Fitting a helical minibinder to a Bacilli thioesterase

The site on this thioesterase from Bacilli posed a problem of mixed chemistry. Leucines and isoleucines lay among glutamates, an aspartate and an arginine, spread over helices and loops, so a partner had to cover hydrocarbon while accommodating charged groups that are costly to take out of water.

The target sequence, which may be one domain of the enzyme: MNNENVIYLLCFPFGGGGASVYSEWNNNLSSKIEAVPIQLPGREREIGEDPFTDLNEAADHYAKMIGDEYVNRRIAFFGHCFLGSTLAFEVIKRLENVPQIKIEHLFASAAFCPSSIREYGIDINQEDEFIKKVEQLTGMKNEAFNIPELKELLMPTFKADFQMDIEYPVNNGIINIPISAIYADNDIFVSKDEVEKWKSHTSKDYELYQVEGEHMYLLQKADRALQIVEQSLLNNLEGSE

The starting binder, 64 residues long: MLTPEERKNILEFLKRILKDLGLEDEADELFKDDFDGDSDDEFVRAVREAIELILEYRERKRRR

This is the structural model for those sequences.
């Protein structure tokens, strides 16, 4: 396998989720692209680690890790929902001017952009209302919360993820990297118009794509998102030659 | 009261966590029954034992 020609797609999970969302992506991508699911602390294999509660601290951490590990590698970013997409955006801001780091693309899926004003009406300290509101907005449901002891185990990380979203300060920043934004046609939480605002966050090419499904479409059917990734990145490979 | 599908989903979720932590044998022992009877008490007890294993794992990691 020739690693010099591979683009590493760094994939950030949504709030309340983990790296396992992307676990099958390499089985369904061109061998010229390697998906690298990024795990956040406090869940799955990292359940022993304390979660981040500040998105900028998380971005500092991953920018350092990626800056150390991907020297002279071609990389791109994929994020789903606000947390995943904005964390990717903030990592890109930290790395895009580092000469040995070659960032080619940001894919922002079903996400408000970093400059959006997001007033969800969520109080993370009212746990039952919080869980119910997240389900109503996103369609994400976790039956483990029906067992009090399991809820107590999982809730700190769940709150931390949404704390990072809610407390993120509005950012009008612009990256010098192309952005492909993806909206789902039945997403009642993040509209096409909100996703299109990602255009204001790049000085380079911007494309808007539609997929079928609801806000959490990736959990059911990721094939259109994978096609969008391949179209955008494989053209970049050909163009860079 | 939990439906059979809810119990199945929670069981699969916990098995996956325990496997990720290297605790597959413990998961297999705790959940060797499928809990398809009317008694939620046995299922909840098994879930509590799984949670204790996860908490013990976290305590060991934090001491290092």
């Amino acid at each position: 396998m020739n690693n010099e020609n591979v683009i590493y797609l760094l994939c950030f999970p949504f709030g309340g989720g983990g790296a396992s969302v992307y676990s099958e992506w390499n089985n369904n991508l061109s061998s010229k692209i390697e998906a690298v699911p990024i795990q956040l602390p406090g869940r799955e294999r990292e359940i022993g680690e304390d979660p981040f509660t500040d998105l900028n601290e998380a971005a500092d951490h991953y920018a350092k890790m990626i800056g150390d590990e991907y020297v002279n590698r071609r990389i791109a970013f994929f994020g789903h929902c606000f947390l995943g997409s904005t964390l990717a955006f903030e990592v890109i801001k930290r790395l895009e001017n580092v000469p040995q780091i070659k960032i080619e693309h940001l894919f922002a899926s079903a996400a408000f952009c970093p400059s959006s004003i997001r007033e969800y009406g969520i109080d993370i300290n009212q746990e039952d209302e919080f869980i119910k509101k997240v389900e109503q907005l996103t369609g994400m449901k976790n039956e483990a919360f029906n067992i009090p002891e399991l809820k107590e185990l999982l809730m700190p990380t769940f709150k931390a993820d949404f704390q990072m979203d809610i407390e993120y300060p509005v950012n009008n920043g612009i990256i010098n990297i192309p952005i492909s934004a993806i909206y789902a046609d039945n997403d009642i939480f993040v509209s096409k118009d909100e996703v299109e605002k990602w255009k204001s966050h790049t000085s380079k090419d911007y494309e808007l794509y539609q997929v079928e499904g609801e806000h959490m479409y990736l959990l059911q059917k990721a094939d259109r998102a994978l096609q969008i990734v391949e179209q955008s990145l494989l053209n970049n490979l050909e163009g860079s030659e | 009261m939990l439906t059979p599908e809810e119990r199945k989903n929670i069981l699969e979720f916990l098995k996956r966590i325990l496997k990720d932590l290297g605790l597959e044998d413990e998961a297999d022992e705790l959940f060797k029954d499928d809990f398809d009877g009317d008694s939620d008490d046995e299922f909840v007890r098994a879930v509590r034992e799984a949670i204790e294993l996860i908490l013990e794992y976290r305590e060991r990691k934090r001491r290092r």

All structures and binding outcomes here were predicted by computer, and none was measured.

The binder began by presenting its first and third helices. Its Leu2, Ile10, Phe43 and Val47 gathered around target Ile147, while its Phe13, Leu14, Ile51 and Ile54 between them covered target Leu150, Leu153 and Leu154. Binder Leu21, Ile54 and Arg58 met Ile47 on a target loop, and binder Arg48, Lys61 and Arg62 formed salt bridges with target Glu149, Glu49 and Asp50, respectively. A script chose the changes, making each variant from the running best.

With tyrosine in place of the binder's Glu6, tryptophan in place of Asp20 and isoleucine in place of Leu55, the interaction was predicted to be strongly disfavoured. Glu6 had rested against target Glu143, Asp20 had made a backbone hydrogen bond to target Arg45, and Leu55 had grazed target Leu153. The variant could not be placed reliably on the target, so no single change could be blamed, and the starting design was kept.

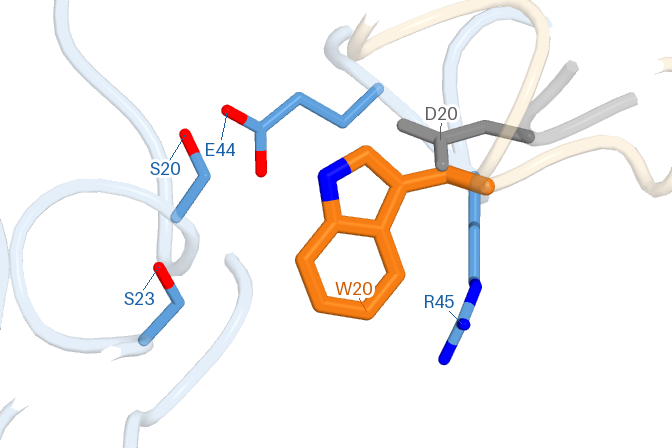
Tryptophan (orange, new) in place of binder Asp20 (gray, old), with target Ser20, Ser23, Glu44 and Arg45 in blue. Each close-up shows one of several predicted models, with close polar atoms joined by dashes; a bond that most other predictions lack is treated as absent in the text.

In the variant with isoleucine in place of Leu21, the modelled interaction was strengthened. The leucine had leaned on target Ile47, whereas the isoleucine, which branches closer to the backbone, only brushed target Glu44, Arg45 and Ile47. Elsewhere, binder Tyr57 reached target Gly48, binder Phe13 left target Ala144, and binder Glu6 drew near the like charge of target Glu143. These contacts did not readily explain the gain. This variant became the running best.

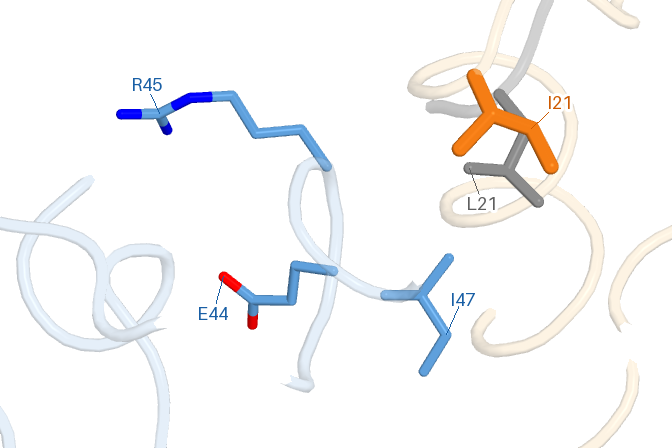
Isoleucine in place of binder Leu21, with target Glu44, Arg45 and Ile47.

Benchmarked against that design, a variant with methionine in place of Phe13, glutamine in place of Ile21 and asparagine in place of Arg62 ranked far lower for predicted binding. Phe13 had covered target Leu154, Ile21 had skimmed the target loop, and Arg62 had paired with target Asp50. No dependable complex emerged to show which change mattered.

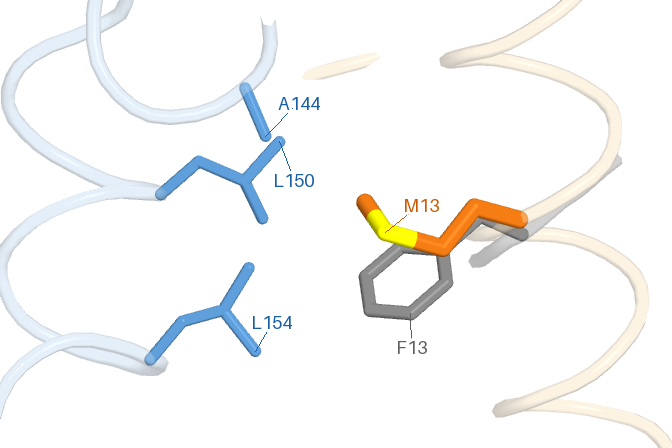
Methionine in place of binder Phe13, with target Ala144, Leu150 and Leu154.

Given lysine in place of Asn9, glutamate in place of Ile10 and lysine in place of Tyr57, the binder was expected to bind far worse. Asn9 had only just reached target Glu143, but Ile10 had sat against target Glu143, Ala144 and Ile147, and Tyr57 against target Ile47 and Gly48. A carboxylate at position 10, between an acid and a hydrophobic side chain, was a plausible culprit, though with three changes and no trustworthy placement this remained a guess.

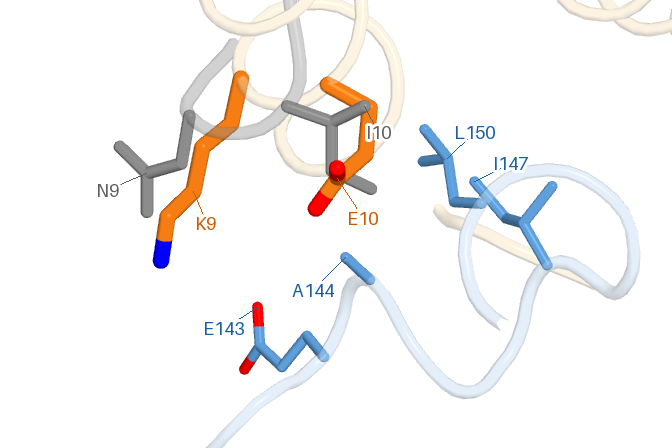
Glutamate in place of binder Ile10 and lysine in place of Asn9, with target Glu143, Ala144, Ile147 and Leu150.

With proline in place of Arg16 and tyrosine in place of both Arg48 and Arg58, binding was computed to be heavily disfavoured. Arg16 and Arg48 had formed salt bridges with target Glu44 and Glu149, and Arg58 had hydrogen-bonded to the backbone of target Ile47. The new arrangement was too uncertain to read. Losing three positive charges opposite an acidic surface may have hurt, as may putting proline, which lacks a backbone amide hydrogen, inside a helix.

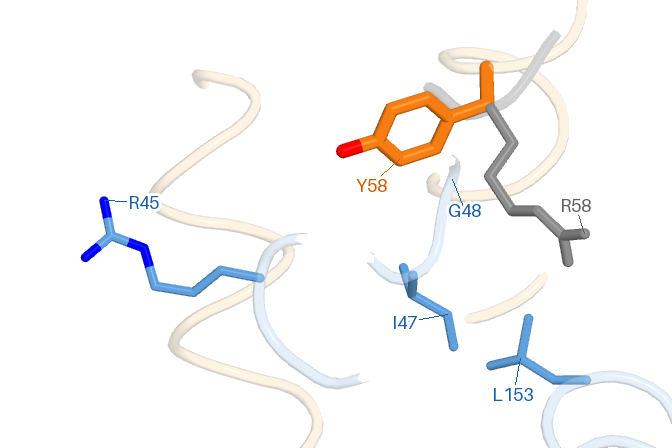
Tyrosine in place of binder Arg58, with target Arg45, Ile47, Gly48 and Leu153.

In the variant with aspartate in place of Gly22, the predicted interaction was preserved. Neither residue at this binder loop position held a lasting contact with the target, so the added charge probably faced solvent. As with any tie, the running best stayed as it was.

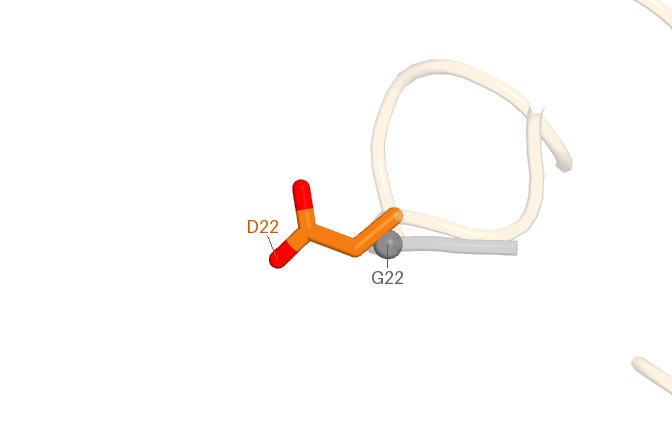
Aspartate in place of binder Gly22, with no target residue near enough to draw.

Set beside the running best, the variant with serine in place of Gly37 ranked about equally for modelled binding. This residue also lay in a binder loop, and it engaged the target neither before nor after gaining a small polar side chain.

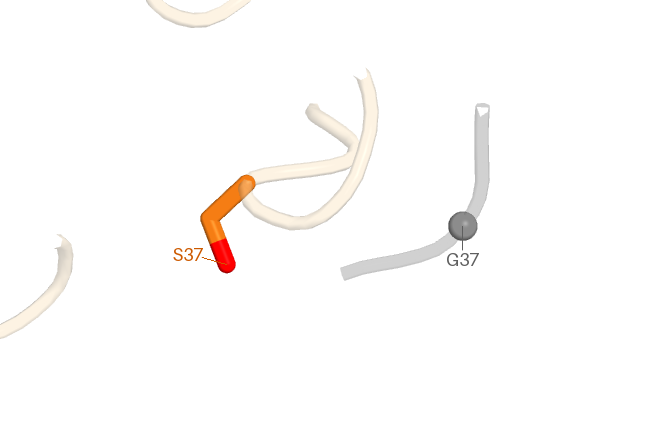
Serine in place of binder Gly37, with the old binder overlaid on the new pose and no target residue near enough to draw.

Given proline in place of Phe13, valine in place of Ile54 and asparagine in place of Leu55, the binder was expected to bind much as before. Proline gave up the ring's contact with target Leu154, valine still reached target Ile47 and Leu153, and asparagine only grazed that leucine. Binder Phe43 left target Ile147, and binder Tyr57 left target Gly48. In possible compensation, binder Asn9 and Arg16 settled against target Glu143 and Glu44, binder Asp20 hydrogen-bonded to the backbone of target Arg45, and binder Glu6 no longer held its charge close to target Glu143. None of the three changes was kept.

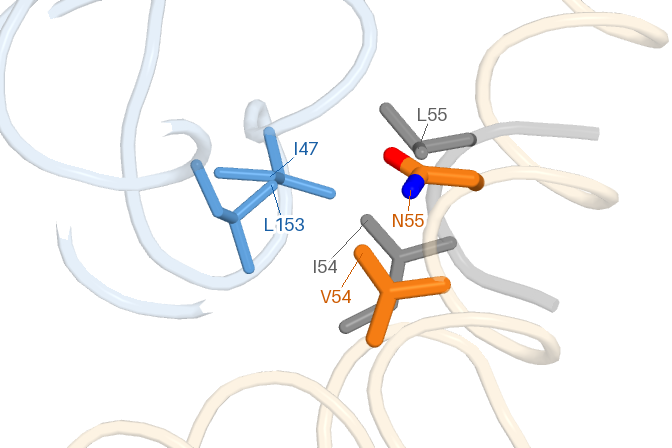
Valine in place of binder Ile54 and asparagine in place of Leu55, with target Ile47 and Leu153.

With lysine in place of Arg62, the interaction was predicted to be essentially unaffected. The shorter lysine kept the positive charge but lost the salt bridge to target Asp50. That pair near the binder's end apparently contributed little, as is common when water competes for both charges.

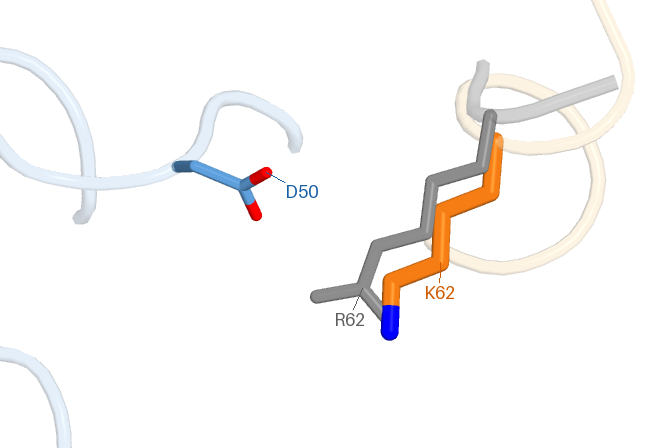
Lysine in place of binder Arg62, with target Asp50.

In the variant with valine in place of Ile10, glutamate in place of Arg48 and asparagine in place of Tyr57, the computed interaction was weakened. Valine held on to target Glu143 and Ile147 but lost target Ala144, which binder Phe13 picked up. Reversing the charge at position 48 removed the salt bridge to target Glu149, and asparagine did not replace the tyrosine's cover over target Ile47 and Gly48. Any of these losses could have contributed.

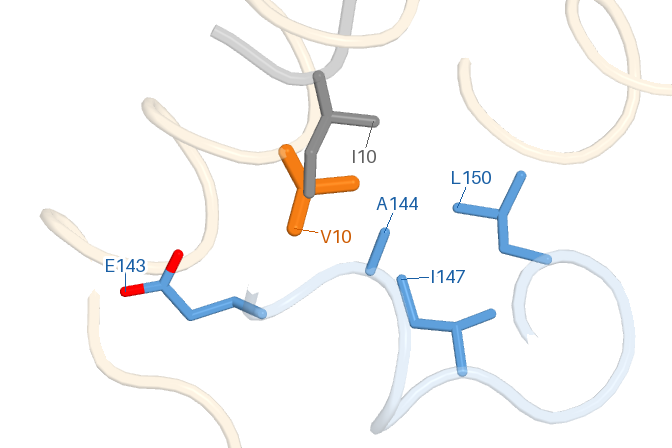
Valine in place of binder Ile10, with target Glu143, Ala144, Ile147 and Leu150.

Compared with the running best, the variant with asparagine in place of Arg64 ranked about level for predicted binding. The terminal arginine had paired with target Glu49, and asparagine found no regular partner. A chain end is often mobile, which may be why this bridge counted for little.

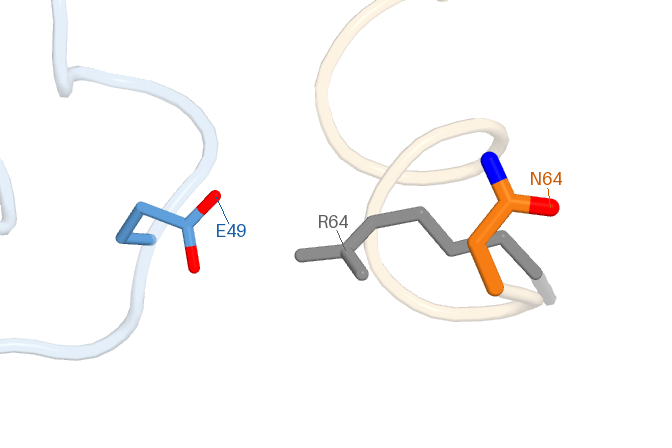
Asparagine in place of binder Arg64, with target Glu49.

Given histidine in place of Arg64, the binder was expected to bind about the same. Histidine, mostly uncharged at neutral pH, likewise let go of target Glu49, supporting the view that this terminal bridge was dispensable.

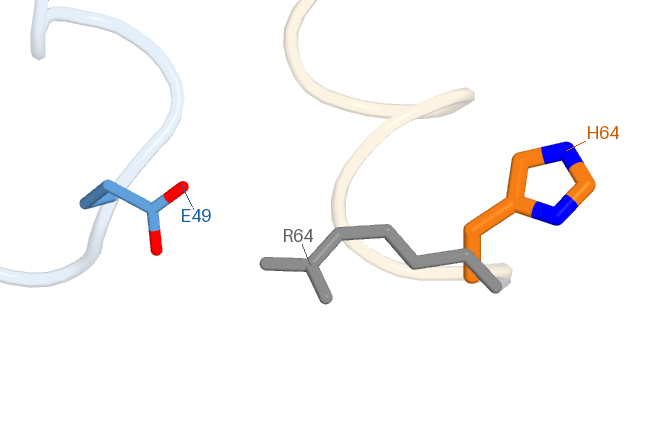
Histidine in place of binder Arg64, with target Glu49.

With valine in place of Ile10 and alanine in place of both Asp20 and Ile54, the modelled interaction was disfavoured. Valine again lost target Ala144. Ala20 touched target Glu44 and made a backbone hydrogen bond to target Arg45, but Ala54 lost target Ile47 and scarcely reached target Leu153. Binder Tyr57 and Arg58 also came away from target Gly48, although binder Asn9 and Phe13 gained contacts around target Glu143 and Ala144. Since valine at position 54 had kept both partners, alanine may have been too small, but its effect was not isolated.

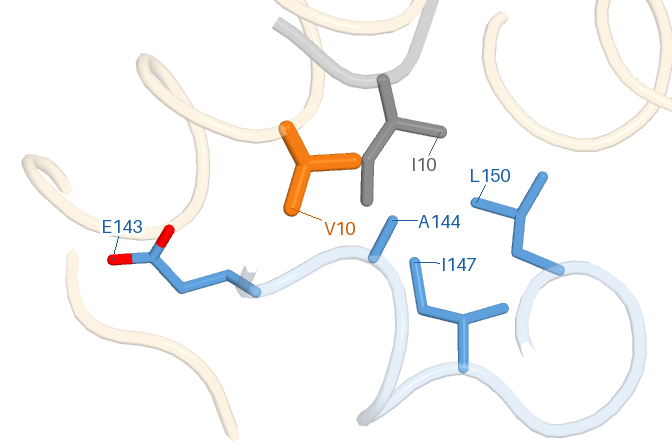
Valine in place of binder Ile10, shown beside target Glu143, Ala144, Ile147 and Leu150.

In the variant with only tyrosine in place of Arg58, the predicted interaction was greatly weakened. The ring still lay against target Ile47 and Gly48, but the hydrogen bond moved from the backbone of target Ile47 to that of target Arg45. Binder Ile54 lost target Ile47 and Leu153, and binder Tyr57 lost target Ile47 too. The rigid ring seemed to have displaced this part of the third helix, a cost that new contacts from binder Ile10 and Ile17 to target Leu150 and Glu44 did not repay.

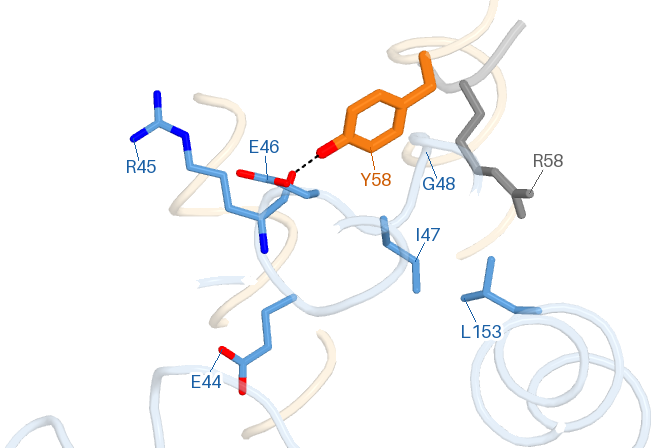
Tyrosine in place of binder Arg58, with target Glu44, Arg45, Glu46, Ile47, Gly48 and Leu153.

Benchmarked against the running best, the variant with methionine in place of Val44 ranked higher for computed binding. The valine had made no consistent contact, whereas the longer, flexible methionine reached target Ile147, probably enclosing that hydrophobic side chain more fully. The close approach of like charges between binder Glu6 and target Glu143 also disappeared. Met44 was carried forward alongside Ile21.

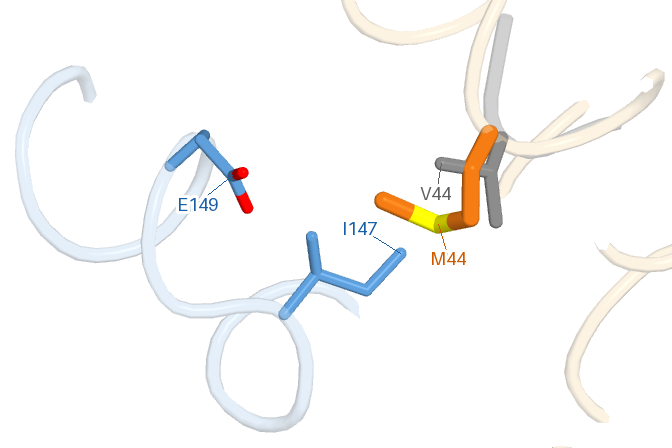
Methionine in place of binder Val44, with target Ile147 and Glu149.

Given phenylalanine in place of Ile10, this binder was expected to bind far worse. The ring kept the contacts with target Glu143, Ala144 and Ile147 and added target Leu150. However, binder Val47 lost that same leucine, binder Asn9 lost a hydrogen bond to target Glu143, and binder Ile21 parted from target Arg45. The larger side chain probably won its extra contact by crowding a space that was already well filled.

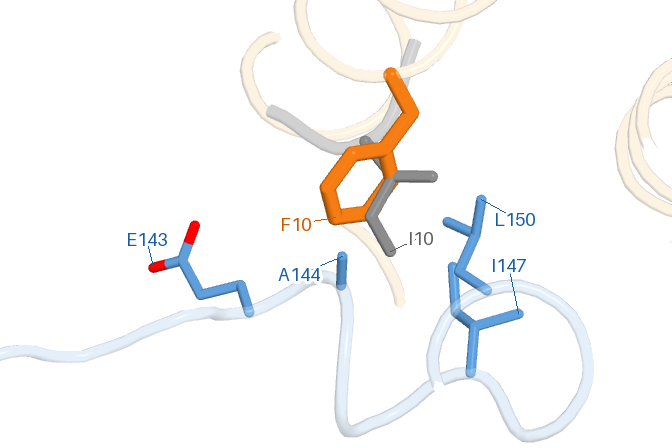
Phenylalanine in place of binder Ile10, with target Glu143, Ala144, Ile147 and Leu150.

With leucine in place of Ile17, valine in place of Ile51 and lysine in place of Arg58, the interaction was predicted to be favoured. Leu17 kept target Ile47 and added target Glu44, Val51 retained target Glu149 and Leu150, and Lys58 stayed on target Ile47 while releasing target Gly48. Binder Asn9 lost its hydrogen bond to target Glu143, binder Glu6 again neared that acid, and binder Ile21 left target Arg45. These conservative changes may have refined the fit, but the contacts gave no clear reason and none could be credited alone. All three entered the running best.

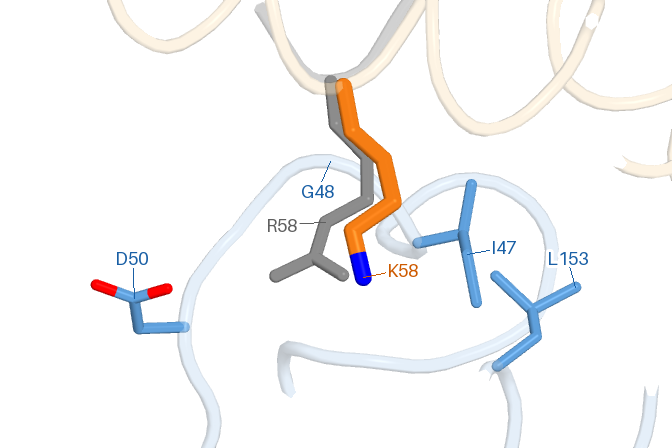
Lysine in place of binder Arg58, with target Ile47, Gly48, Asp50 and Leu153.

In the variant with glutamine in place of Asp20, the modelled interaction was preserved. The aspartate had rested against target Arg45. Glutamine did so too, made a backbone hydrogen bond to it and reached target Glu44. The extra contacts brought no evident gain, perhaps because polar groups here were already well served by water, and Asp20 stayed.

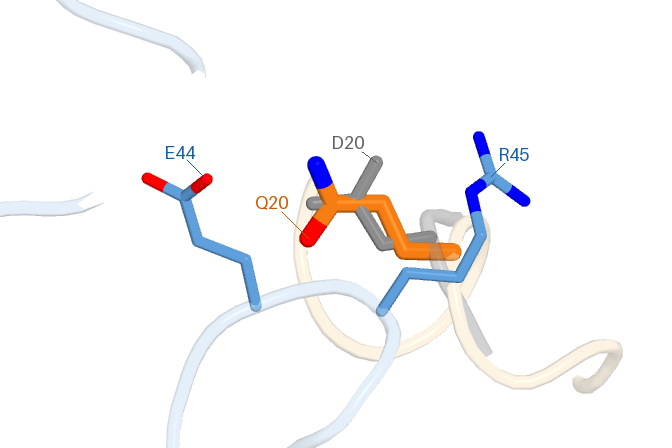
Glutamine in place of binder Asp20, with target Glu44 and Arg45.

The best design overall therefore carried Leu17, Ile21, Met44, Val51 and Lys58. It was predicted to bind far better than the start, with a confidently modelled interface.

Its sequence: MLTPEERKNILEFLKRLLKDIGLEDEADELFKDDFDGDSDDEFMRAVREAVELILEYKERKRRR

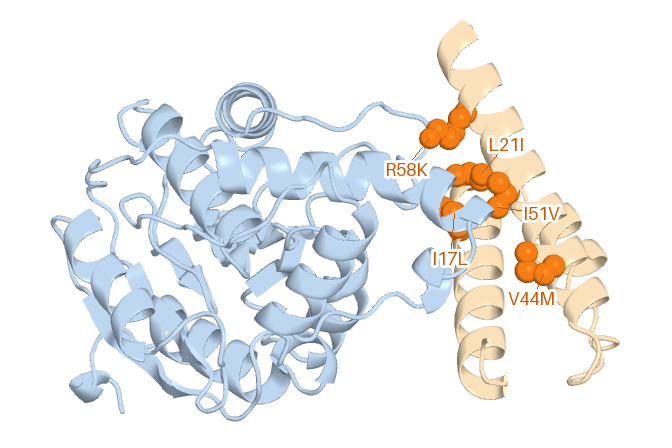
The whole final complex, with the target pale blue, the binder pale orange and the side chains that differ from the start as orange spheres.

The predictions favoured a binder that covered two hydrophobic areas with side chains of well-matched size. At the first, binder Leu2, Ile10, Phe43 and Met44 surrounded target Ile147, while binder Leu14, Val47 and Val51 covered target Leu150. A long, flexible nonpolar residue at position 44 was the most readily explained gain. Position 10 did best as isoleucine: phenylalanine was harmful by itself, and valine and glutamate appeared only in combinations that ranked lower. At the second area, target Ile47 was held by binder Leu17, Ile54, Tyr57 and Lys58. There the models favoured a branched aliphatic residue at 54, a flexible basic one at 58, and isoleucine over leucine nearby at 21.

Around these areas, the best design kept binder Arg48 and Lys61 opposite target Glu149 and Glu49, though neither was tested alone, while the bridges from binder positions 62 and 64 could each be spared. The predictions argued most directly against aromatic rings at binder positions 10 and 58, and more tentatively against acids at 10 or 48 and against trimming position 54 to alanine.